Substitutions in an antibody against ribosomal RNA small subunit methyltransferase E

The surface covered by this antibody Fv is a patch of beta strands and neighbouring loops on ribosomal RNA small subunit methyltransferase E from Gammaproteobacteria. All structures and outcomes here come from computer prediction, with nothing measured at the bench.

Target, possibly a single domain of the protein: MRIPRIHHPERLIVGSQIALSDDAANHVGRVLRMTAGQHLQLFDGSNQVFDAVITEAGKKTLRLRCSVANLTIGNRRCISI

Starting design: VH: EVQLQQSGAELVRPGALVKLSCKASGFTFTNYAMHWVKQRPEQGLELIGWINPYQGKAIYDPKFQDKASITADTSSNTAYLQLSSLTSEDTAVYYCARFDILYFDYWGQGTTLTVSS VL: DIKMTQSPSSMSASLGESVTITCKASRDIKNFLSWYQQKPWKSPKTLIYYSNQLADGVPSRFSGSGSGQDYSLTISSLESDDTATYYCLQDKDDLSTFGSGTKLELK

Here is the predicted structure of the unmutated complex.
């Protein structure tokens, strides 16, 4: 299974929840059918990869919380759809 | 090594204002939200709020909206908790803590605030 | 917003016994729950996160379970060092909420 990697247009912060853009939320929530507790990856303009857990997957919103990813991320498994 | 070093104990009078500090080291301060937690004697833990130190924006539990002000100084890697209009209800230990994805992974040592006439 | 009801408020137990502490959330928190141990004059220490994941360095005699609104922490083979106050925390919302705590004393 492949872990989705989603661009986020604002600087990410570890330990707070953020909302994805409408397009990203639709992709993750409706196209990929991901739900709370599932993991994905984010990147922002810092060239850093973040691990993220979905905290809420609603009709119009997808919220998540992130951590700084280990650069050797090939060992991570995310159970998507 | 990650450390959160908090300021020393405070003894203050009712109605005063106090500013507690939490100096971070061992990690990139602007990458992590910083939380503040109150613990009254013989009582449990309560979240006051947290700050995004990159944006300088804080979020508060409604119980503390009119009591607390959380700020951060990125030049000194220090988060601050300011408490106003102090009463005996504010006598507590105050912790700063870092939340990483699913849990609080590092805590400061706590600052004891005593509000006494 | 999300209220956490933790029970019991206190308990006593003997060395080698097992005890269970419970937390009930006011709504489904989807396993976004952690357990903390706090000894007198010390900062809290993480035991369990995401309902049942053991934090690094925590003995396996600590275990978590539950889903939805109902969660529990089980401590088996109690040792004297387990005398502490235990808290659950929901992190489903941006504003986390602690349970009221359970004080555990060893006889």
């Amino acid at each position: 299974m492949r872990i989705p990697r989603i661009h986020h247009p604002e600087r990410l912060i570890v330990g707070s929840q953020i909302a994805l853009s409408d397009d990203a939320a639709n992709h993750v929530g409706r196209v990929l059918r991901m739900t709370a507790g599932q993991h994905l990856q984010l990147f922002d303009g810092s060239n850093q990869v973040f691990d993220a857990v979905i905290t809420e997957a609603g009709k119009k919103t997808l919220r998540l919380r992130c951590s700084v990813a280990n650069l050797t991320i090939g060992n991570r498994r995310c159970i998507s759809i | 090594e990650v450390q959160l070093q908090q300021s020393g104990a405070e003894l203050v009078r009712p109605g005063a204002l106090v500013k507690l500090s939490c100096k971070a080291s061992g990690f990139t301060f602007t990458n992590y939200a910083m939380h503040w937690v109150k613990q009254r004697p013989e009582q449990g833990l309560e979240l006051i709020g947290w700050i995004n130190p990159y944006q300088g924006k804080a979020i508060y539990d409604p119980k503390f909206q009119d009591k607390a002000s959380i700020t951060a100084d990125t030049s000194s890697n220090t988060a601050y908790l300011q408490l106003s209009s102090l009463t005996s209800e504010d006598t507590a230990v105050y912790y700063c803590a870092r939340f990483d994805i699913l849990y609080f992974d590092y805590w400061g040592q706590g600052t004891t605030l005593t509000v006494s006439s | 917003d999300i209220k956490m009801t933790q029970s019991p408020s206190s308990m006593s137990a003997s060395l080698g016994e097992s005890v269970t502490i419970t937390c009930k959330a006011s709504r489904d928190i989807k396993n976004f729950l952690s357990w903390y141990q706090q000894k007198p004059w010390k900062s809290p220490k993480t035991l369990i996160y995401y309902s049942n994941q053991l934090a690094d360095g925590v003995p396996s005699r600590f275990s978590g379970s539950g889903s939805g609104q109902d969660y529990s922490l089980t401590i088996s083979s109690l040792e004297s060092d387990d005398t502490a106050t235990y808290y659950c925390l929901q992190d489903k919302d941006d504003l986390s909420t602690f349970g009221s705590g359970t004080k555990l004393e060893l006889k």

HC and LC mark the antibody's heavy and light chains, and numbering runs sequentially along each chain. Each variant is built from, and compared with, the working design, meaning the best one so far.

1. What does HC I101Y, in CDR-H3, do to the starting design? Result: It is predicted to be severely damaging. The isoleucine rests against target D51, A52, V53, C66 and S67, and its backbone hydrogen-bonds to target R65. With tyrosine, the complex cannot be modelled reliably, suggesting that the larger ring is hard to accommodate in this setting.

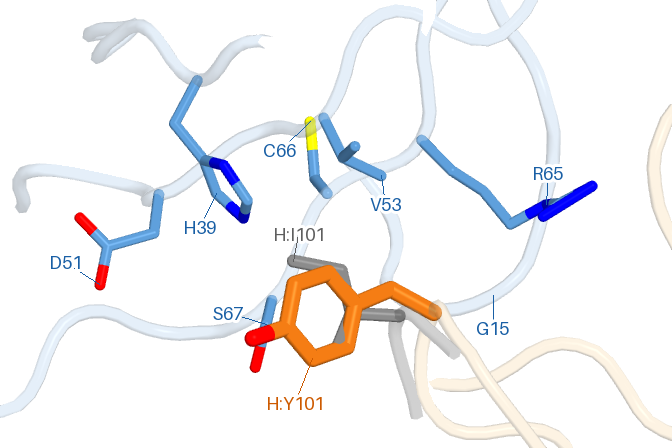
HC I101Y beside target V53, C66 and S67, with the old side chain gray, the new one orange and target residues blue. Only one of the repeated predictions is pictured each time, with dashes for its possible hydrogen bonds; only those that persist from model to model count as bonds in the text.

2. How does HC Y54R in CDR-H2 fare together with LC D93R in CDR-L3? Result: The pair is expected to enhance affinity and enters the working design. HC R54 keeps the tyrosine's contact with target R11 and adds a hydrogen bond to the target L12 backbone, which may offset bringing like charges together. LC 93 only grazes target Q17 and R65 before and after, while LC K30 loses touch with target A36. This variant cannot divide the credit between the substitutions.

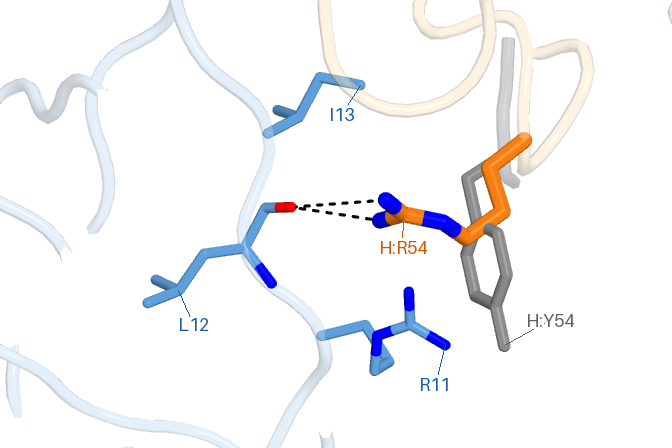
HC Y54R with target R11, L12 and I13.

3. What follows from HC N31L in CDR-H1? Result: It comes out ahead in the prediction and is carried forward. The backbone hydrogen bond to target V14 remains, the leucine reaches target F50, and LC D94 gains contact with target S16. A nonpolar side chain plausibly suits these largely hydrophobic surroundings better than an amide.

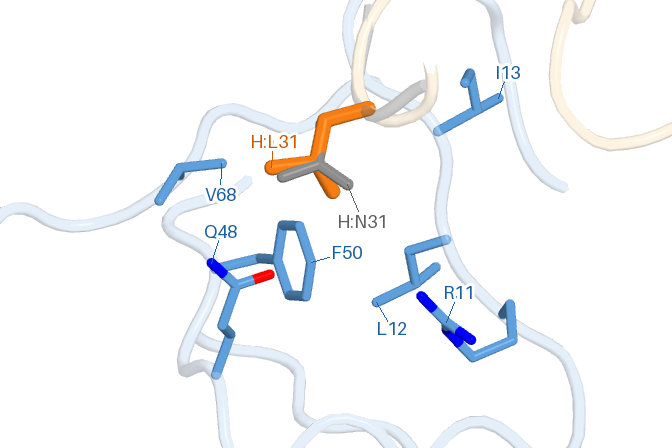
HC N31L among target L12, I13, F50 and V68.

4. What is the effect of HC F99M in CDR-H3? Result: It is expected to hurt and is dropped. Methionine touches target G15 and R65, as phenylalanine does, but its neighbours' contacts change. HC D100 loses target V14, LC D91 stops nestling against target R65, and HC I101 trades its hydrogen bond to R65 for simple contact. The rigid ring may hold these neighbours in position.

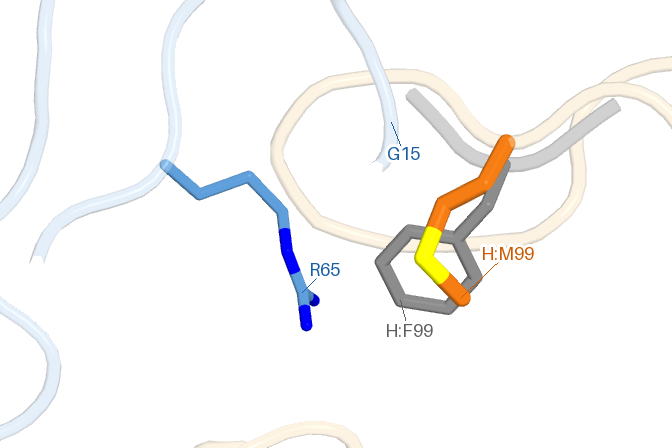
HC F99M next to target G15 and R65.

5. Where does LC K92Q, in CDR-L3, leave the design? Result: Predicted affinity is about unchanged, and lysine stays. Glutamine preserves the hydrogen bonds to target Q17 and the target T55 backbone, and also leans against T55. Meanwhile, HC A33 loses contact with target G15, and LC D94 fits less closely against target S16 and Q17. The positive charge appears dispensable.

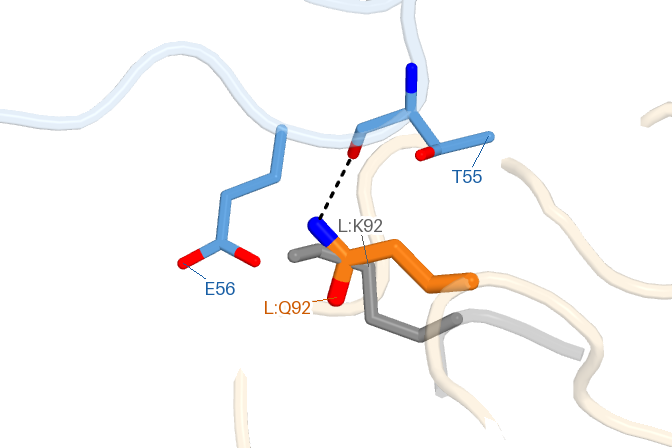
LC K92Q near target T55 and E56.

6. What happens with HC D100N in CDR-H3? Result: It is expected to reduce affinity sharply, so aspartate stays. The aspartate lies against target V14 and hydrogen-bonds to target S67, whereas asparagine makes no lasting contact. Since the two are nearly the same size, the carboxylate, a stronger hydrogen-bond acceptor than the amide, is probably what matters.

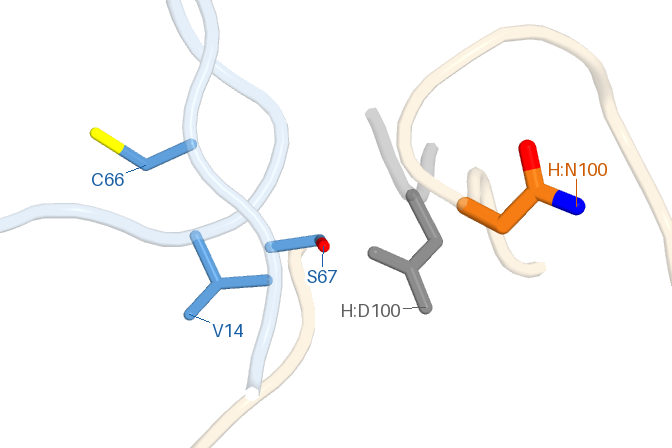
HC D100N with target V14, C66 and S67.

7. How does LC D94I, in CDR-L3, compare? Result: It comes out behind in the prediction and is set aside. Aspartate sits against target S16 and Q17 and hydrogen-bonds to the Q17 backbone. Isoleucine is left with a bond to Q17 through its own backbone, and a new contact between HC P53 and target I13 does not compensate. This polar stretch of loop seems to prefer a polar partner.

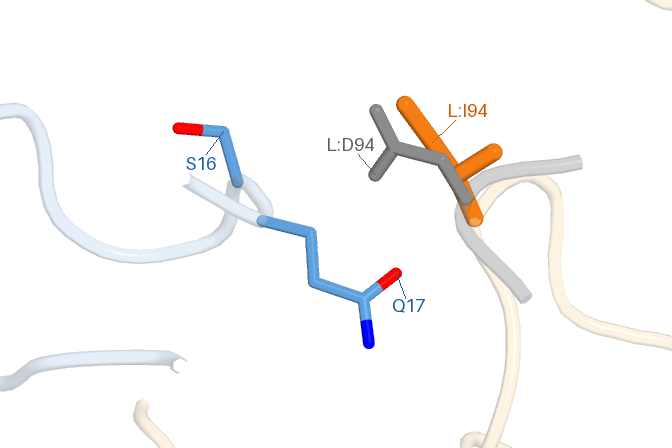
LC D94I beside target S16 and Q17.

8. What about HC D100W in CDR-H3? Result: It is predicted to be highly damaging and is discarded. No dependable binding arrangement emerges. Tryptophan removes the carboxylate that bonds to target S67 and adds considerable bulk beside target V14. Either could contribute, though the asparagine variant suggests that losing the carboxylate is costly enough by itself.

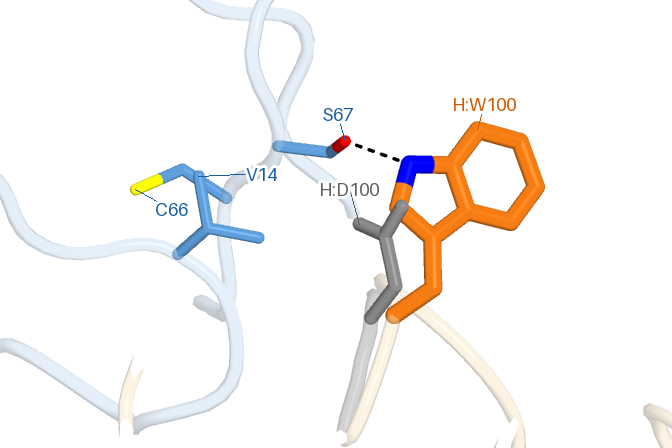
HC D100W near target V14, C66 and S67.

9. What does HC R54W do in CDR-H2? Result: It is expected to reduce affinity, and arginine is retained. Tryptophan still touches target R11 and removes the pairing of like charges, but it gives up the hydrogen bond to the target L12 backbone. The original tyrosine also lacks that bond, which seems to be worth more than relief from repulsion.

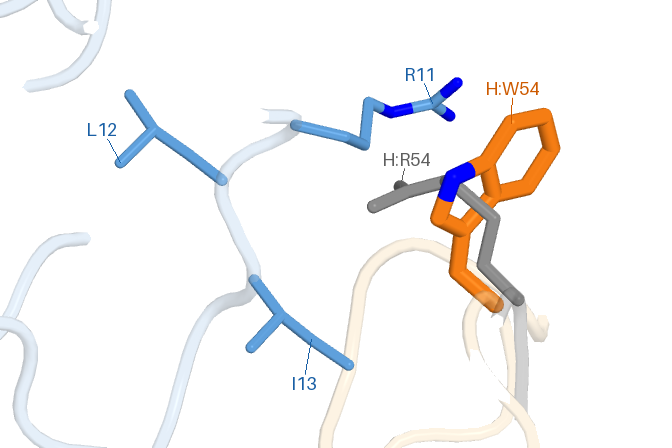
HC R54W facing target R11, L12 and I13.

10. How does LC R93N, in CDR-L3, turn out? Result: It falls behind in the prediction, so arginine remains. Both residues merely brush target Q17 and R65, and the visible difference is that LC D94 loses contact with target S16. The contacts at position 93 do not explain the outcome; an indirect effect on the loop is possible.

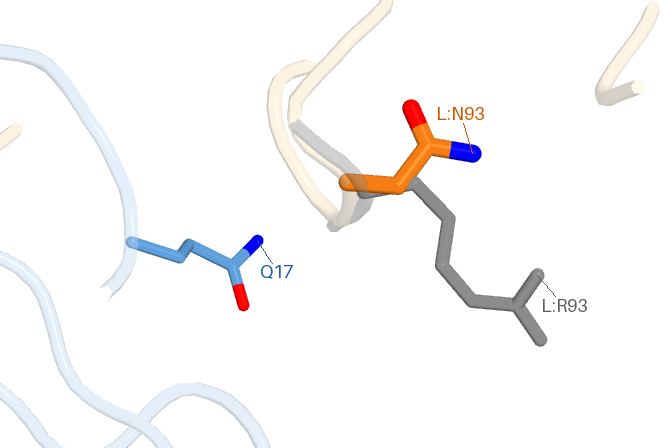
LC R93N near target Q17.

11. What comes of combining HC Y32F in CDR-H1 with HC I101Y in CDR-H3? Result: The combination is expected to hurt and is not adopted. HC F32 touches target V14 just as tyrosine does. HC Y101 reaches only target S67, giving up the isoleucine's contacts with target A52, V53, C66 and R65. LC R93 gains a backbone hydrogen bond to R65, while LC D91 loses close contact with it. Poor seating of Y101 is a likely cause, although the substitutions are not separated here.

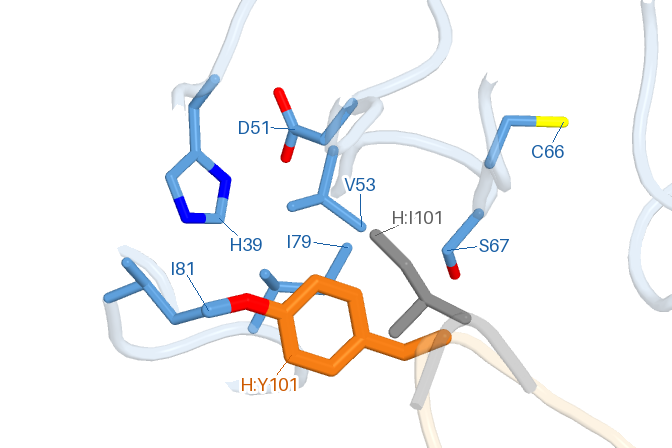
HC I101Y with target H39, V53, C66 and S67.

12. How do HC L31N in CDR-H1 and HC F99M, I101F and F104M in CDR-H3 perform together? Result: They come out far behind in the prediction, and none is kept. The antibody cannot be placed with any certainty. L31N undoes a favorable substitution and F99M is unfavorable alone, while I101F alters the side chain lying on target V53 and C66. HC F104 has no persistent target contact. Individual shares of the loss are unknown.

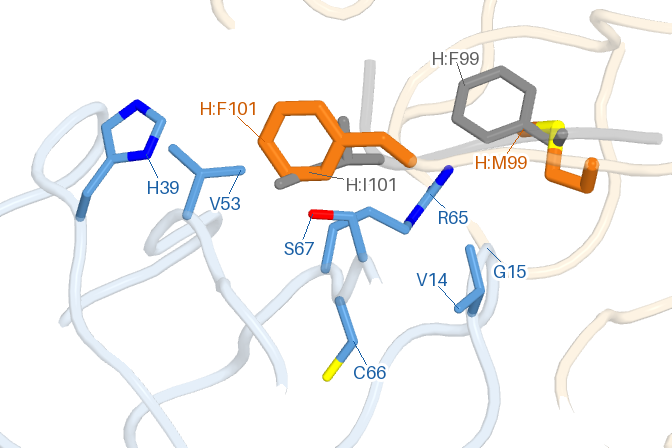
HC I101F and F99M among target G15, V53, R65, C66 and S67.

13. What is the outcome of HC Y32F in CDR-H1 plus HC D100N in CDR-H3? Result: The pair is predicted to be very damaging and is rejected. Both original residues touch target V14, and the variant yields no trustworthy complex. D100N alone already removes the bond to target S67 at great cost, so this says little about Y32F.

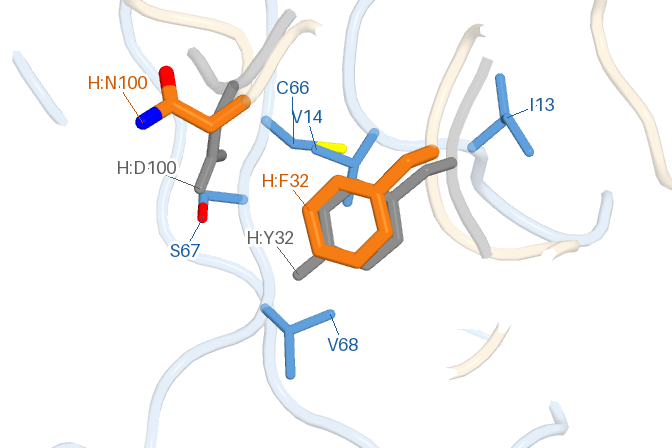
HC Y32F and D100N near target V14 and S67, with the variant superimposed on the working design's pose.

14. What happens when HC L31N, F99E and D100N, in CDR-H1 and CDR-H3, join LC R93D in CDR-L3? Result: The set is expected to reduce affinity greatly, and the working design stands. No reliable interface is modelled. Glutamate might in principle pair with target R65, but it replaces the ring lying against R65 and G15. D100N could account for the loss unaided, and the reversions at HC 31 and LC 93 may add to it.

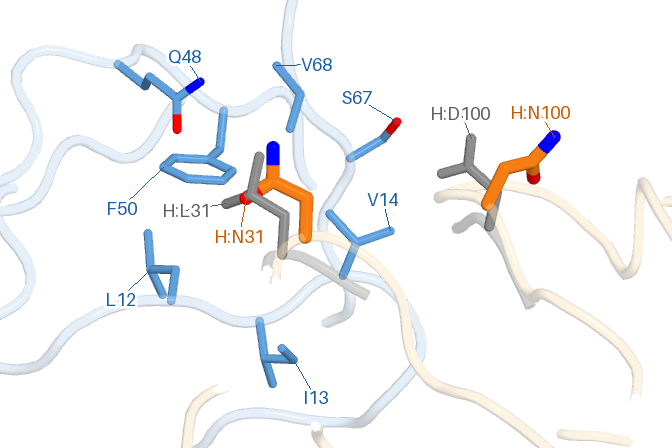
HC L31N and D100N near target V14, F50 and S67, with the variant overlaid on the working design's pose.

15. What does HC L31V bring to CDR-H1? Result: It is predicted to be tolerated, with no real gain or loss, and leucine stays. Valine keeps the backbone hydrogen bond to target V14 but falls short of target F50. Leucine's advantage over asparagine therefore probably owes more to nonpolar character than to that particular contact.

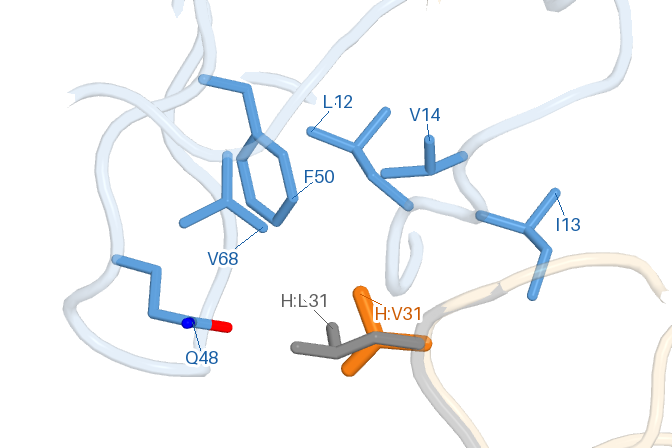
HC L31V among target I13, V14, F50 and V68.

16. How do HC Y32F and I101Y, in CDR-H1 and CDR-H3, fare alongside LC D91N and K92Q in CDR-L3? Result: The set is predicted to be advantageous and becomes the working design. HC Y101 now rests on target V53, C66 and S67 and hydrogen-bonds to target H39, though it lacks the isoleucine's bond to target R65. HC F32 keeps target V14, and HC H35 gains a hydrogen bond to the target G15 backbone. LC N91 loses the salt bridge and close contact with target R65 but retains its backbone bond. LC Q92 adds contact with target T55, and LC R93 approaches the like-charged target R63. The same HC pair falls behind in variant 11, so the LC substitutions apparently let the tyrosine settle. K92Q alone is neutral and D91N is never tested alone, so no single substitution earns the credit.

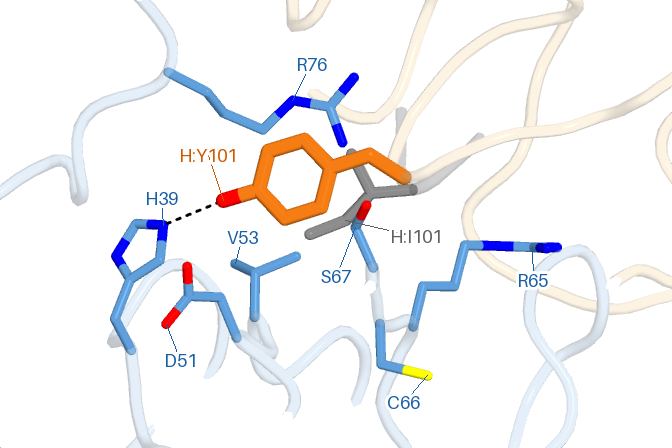
HC I101Y surrounded by target H39, V53, R65, C66 and S67.

17. What is the effect of LC N91E in CDR-L3? Result: It comes out about level in the prediction, and asparagine is kept. Glutamate maintains the backbone hydrogen bond to target R65 without forming a salt bridge. HC Y101 gains contact with R65, and LC D94 adds a backbone bond to target Q17. Charge at this position seems to matter little here.

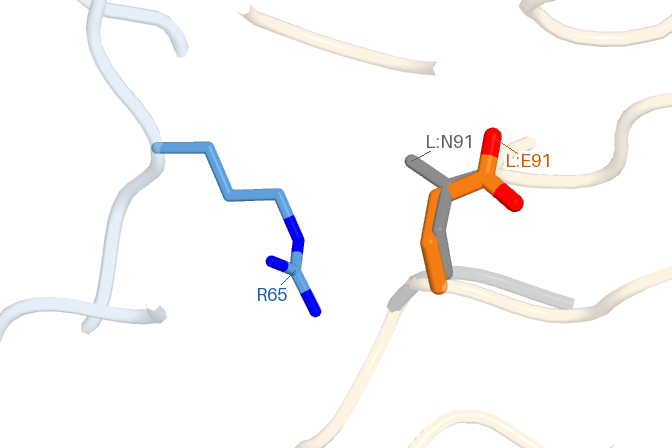
LC N91E beside target R65.

The best design overall is variant 16, which comes out far ahead of the start in the prediction and has a confidently modelled interface. It carries HC N31L, Y32F, Y54R and I101Y, with LC D91N, K92Q and D93R. Its final model also shows salt bridges from LC R93 to target E56 and from LC D94 to target R65.

Final design: VH: EVQLQQSGAELVRPGALVKLSCKASGFTFTLFAMHWVKQRPEQGLELIGWINPRQGKAIYDPKFQDKASITADTSSNTAYLQLSSLTSEDTAVYYCARFDYLYFDYWGQGTTLTVSS VL: DIKMTQSPSSMSASLGESVTITCKASRDIKNFLSWYQQKPWKSPKTLIYYSNQLADGVPSRFSGSGSGQDYSLTISSLESDDTATYYCLQNQRDLSTFGSGTKLELK

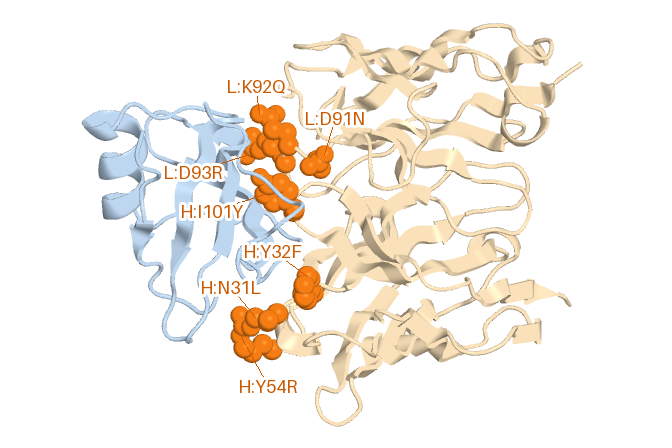
The whole final complex, with the target pale blue, the antibody pale orange and side chains that differ from the start as orange spheres.

What this target wants, according to the predictions, is a binder that grips both its R11 to Q17 loop and the strands bearing V53 and R65 to S67. CDR-H3 links these regions. The predictions favor aspartate at HC 100 to bond with target S67, and phenylalanine at HC 99 against target G15 and R65. HC 101 needs a side chain that lies on target V53 and C66: isoleucine serves, while tyrosine, which can reach target H39, is favored only in the company of HC F32, LC N91 and LC Q92.

Along the loop, the predictions favor leucine or valine at HC 31, arginine at HC 54 to bond with the target L12 backbone, and aspartate at LC 94 beside target S16 and Q17. Arginine is preferred to asparagine at LC 93, while LC 91 and 92 tolerate some changes of charge with their backbone bonds intact. The substitutions to avoid are asparagine or tryptophan at HC 100, methionine at HC 99, tryptophan at HC 54, isoleucine at LC 94, and an aromatic ring at HC 101 without the accompanying LC changes.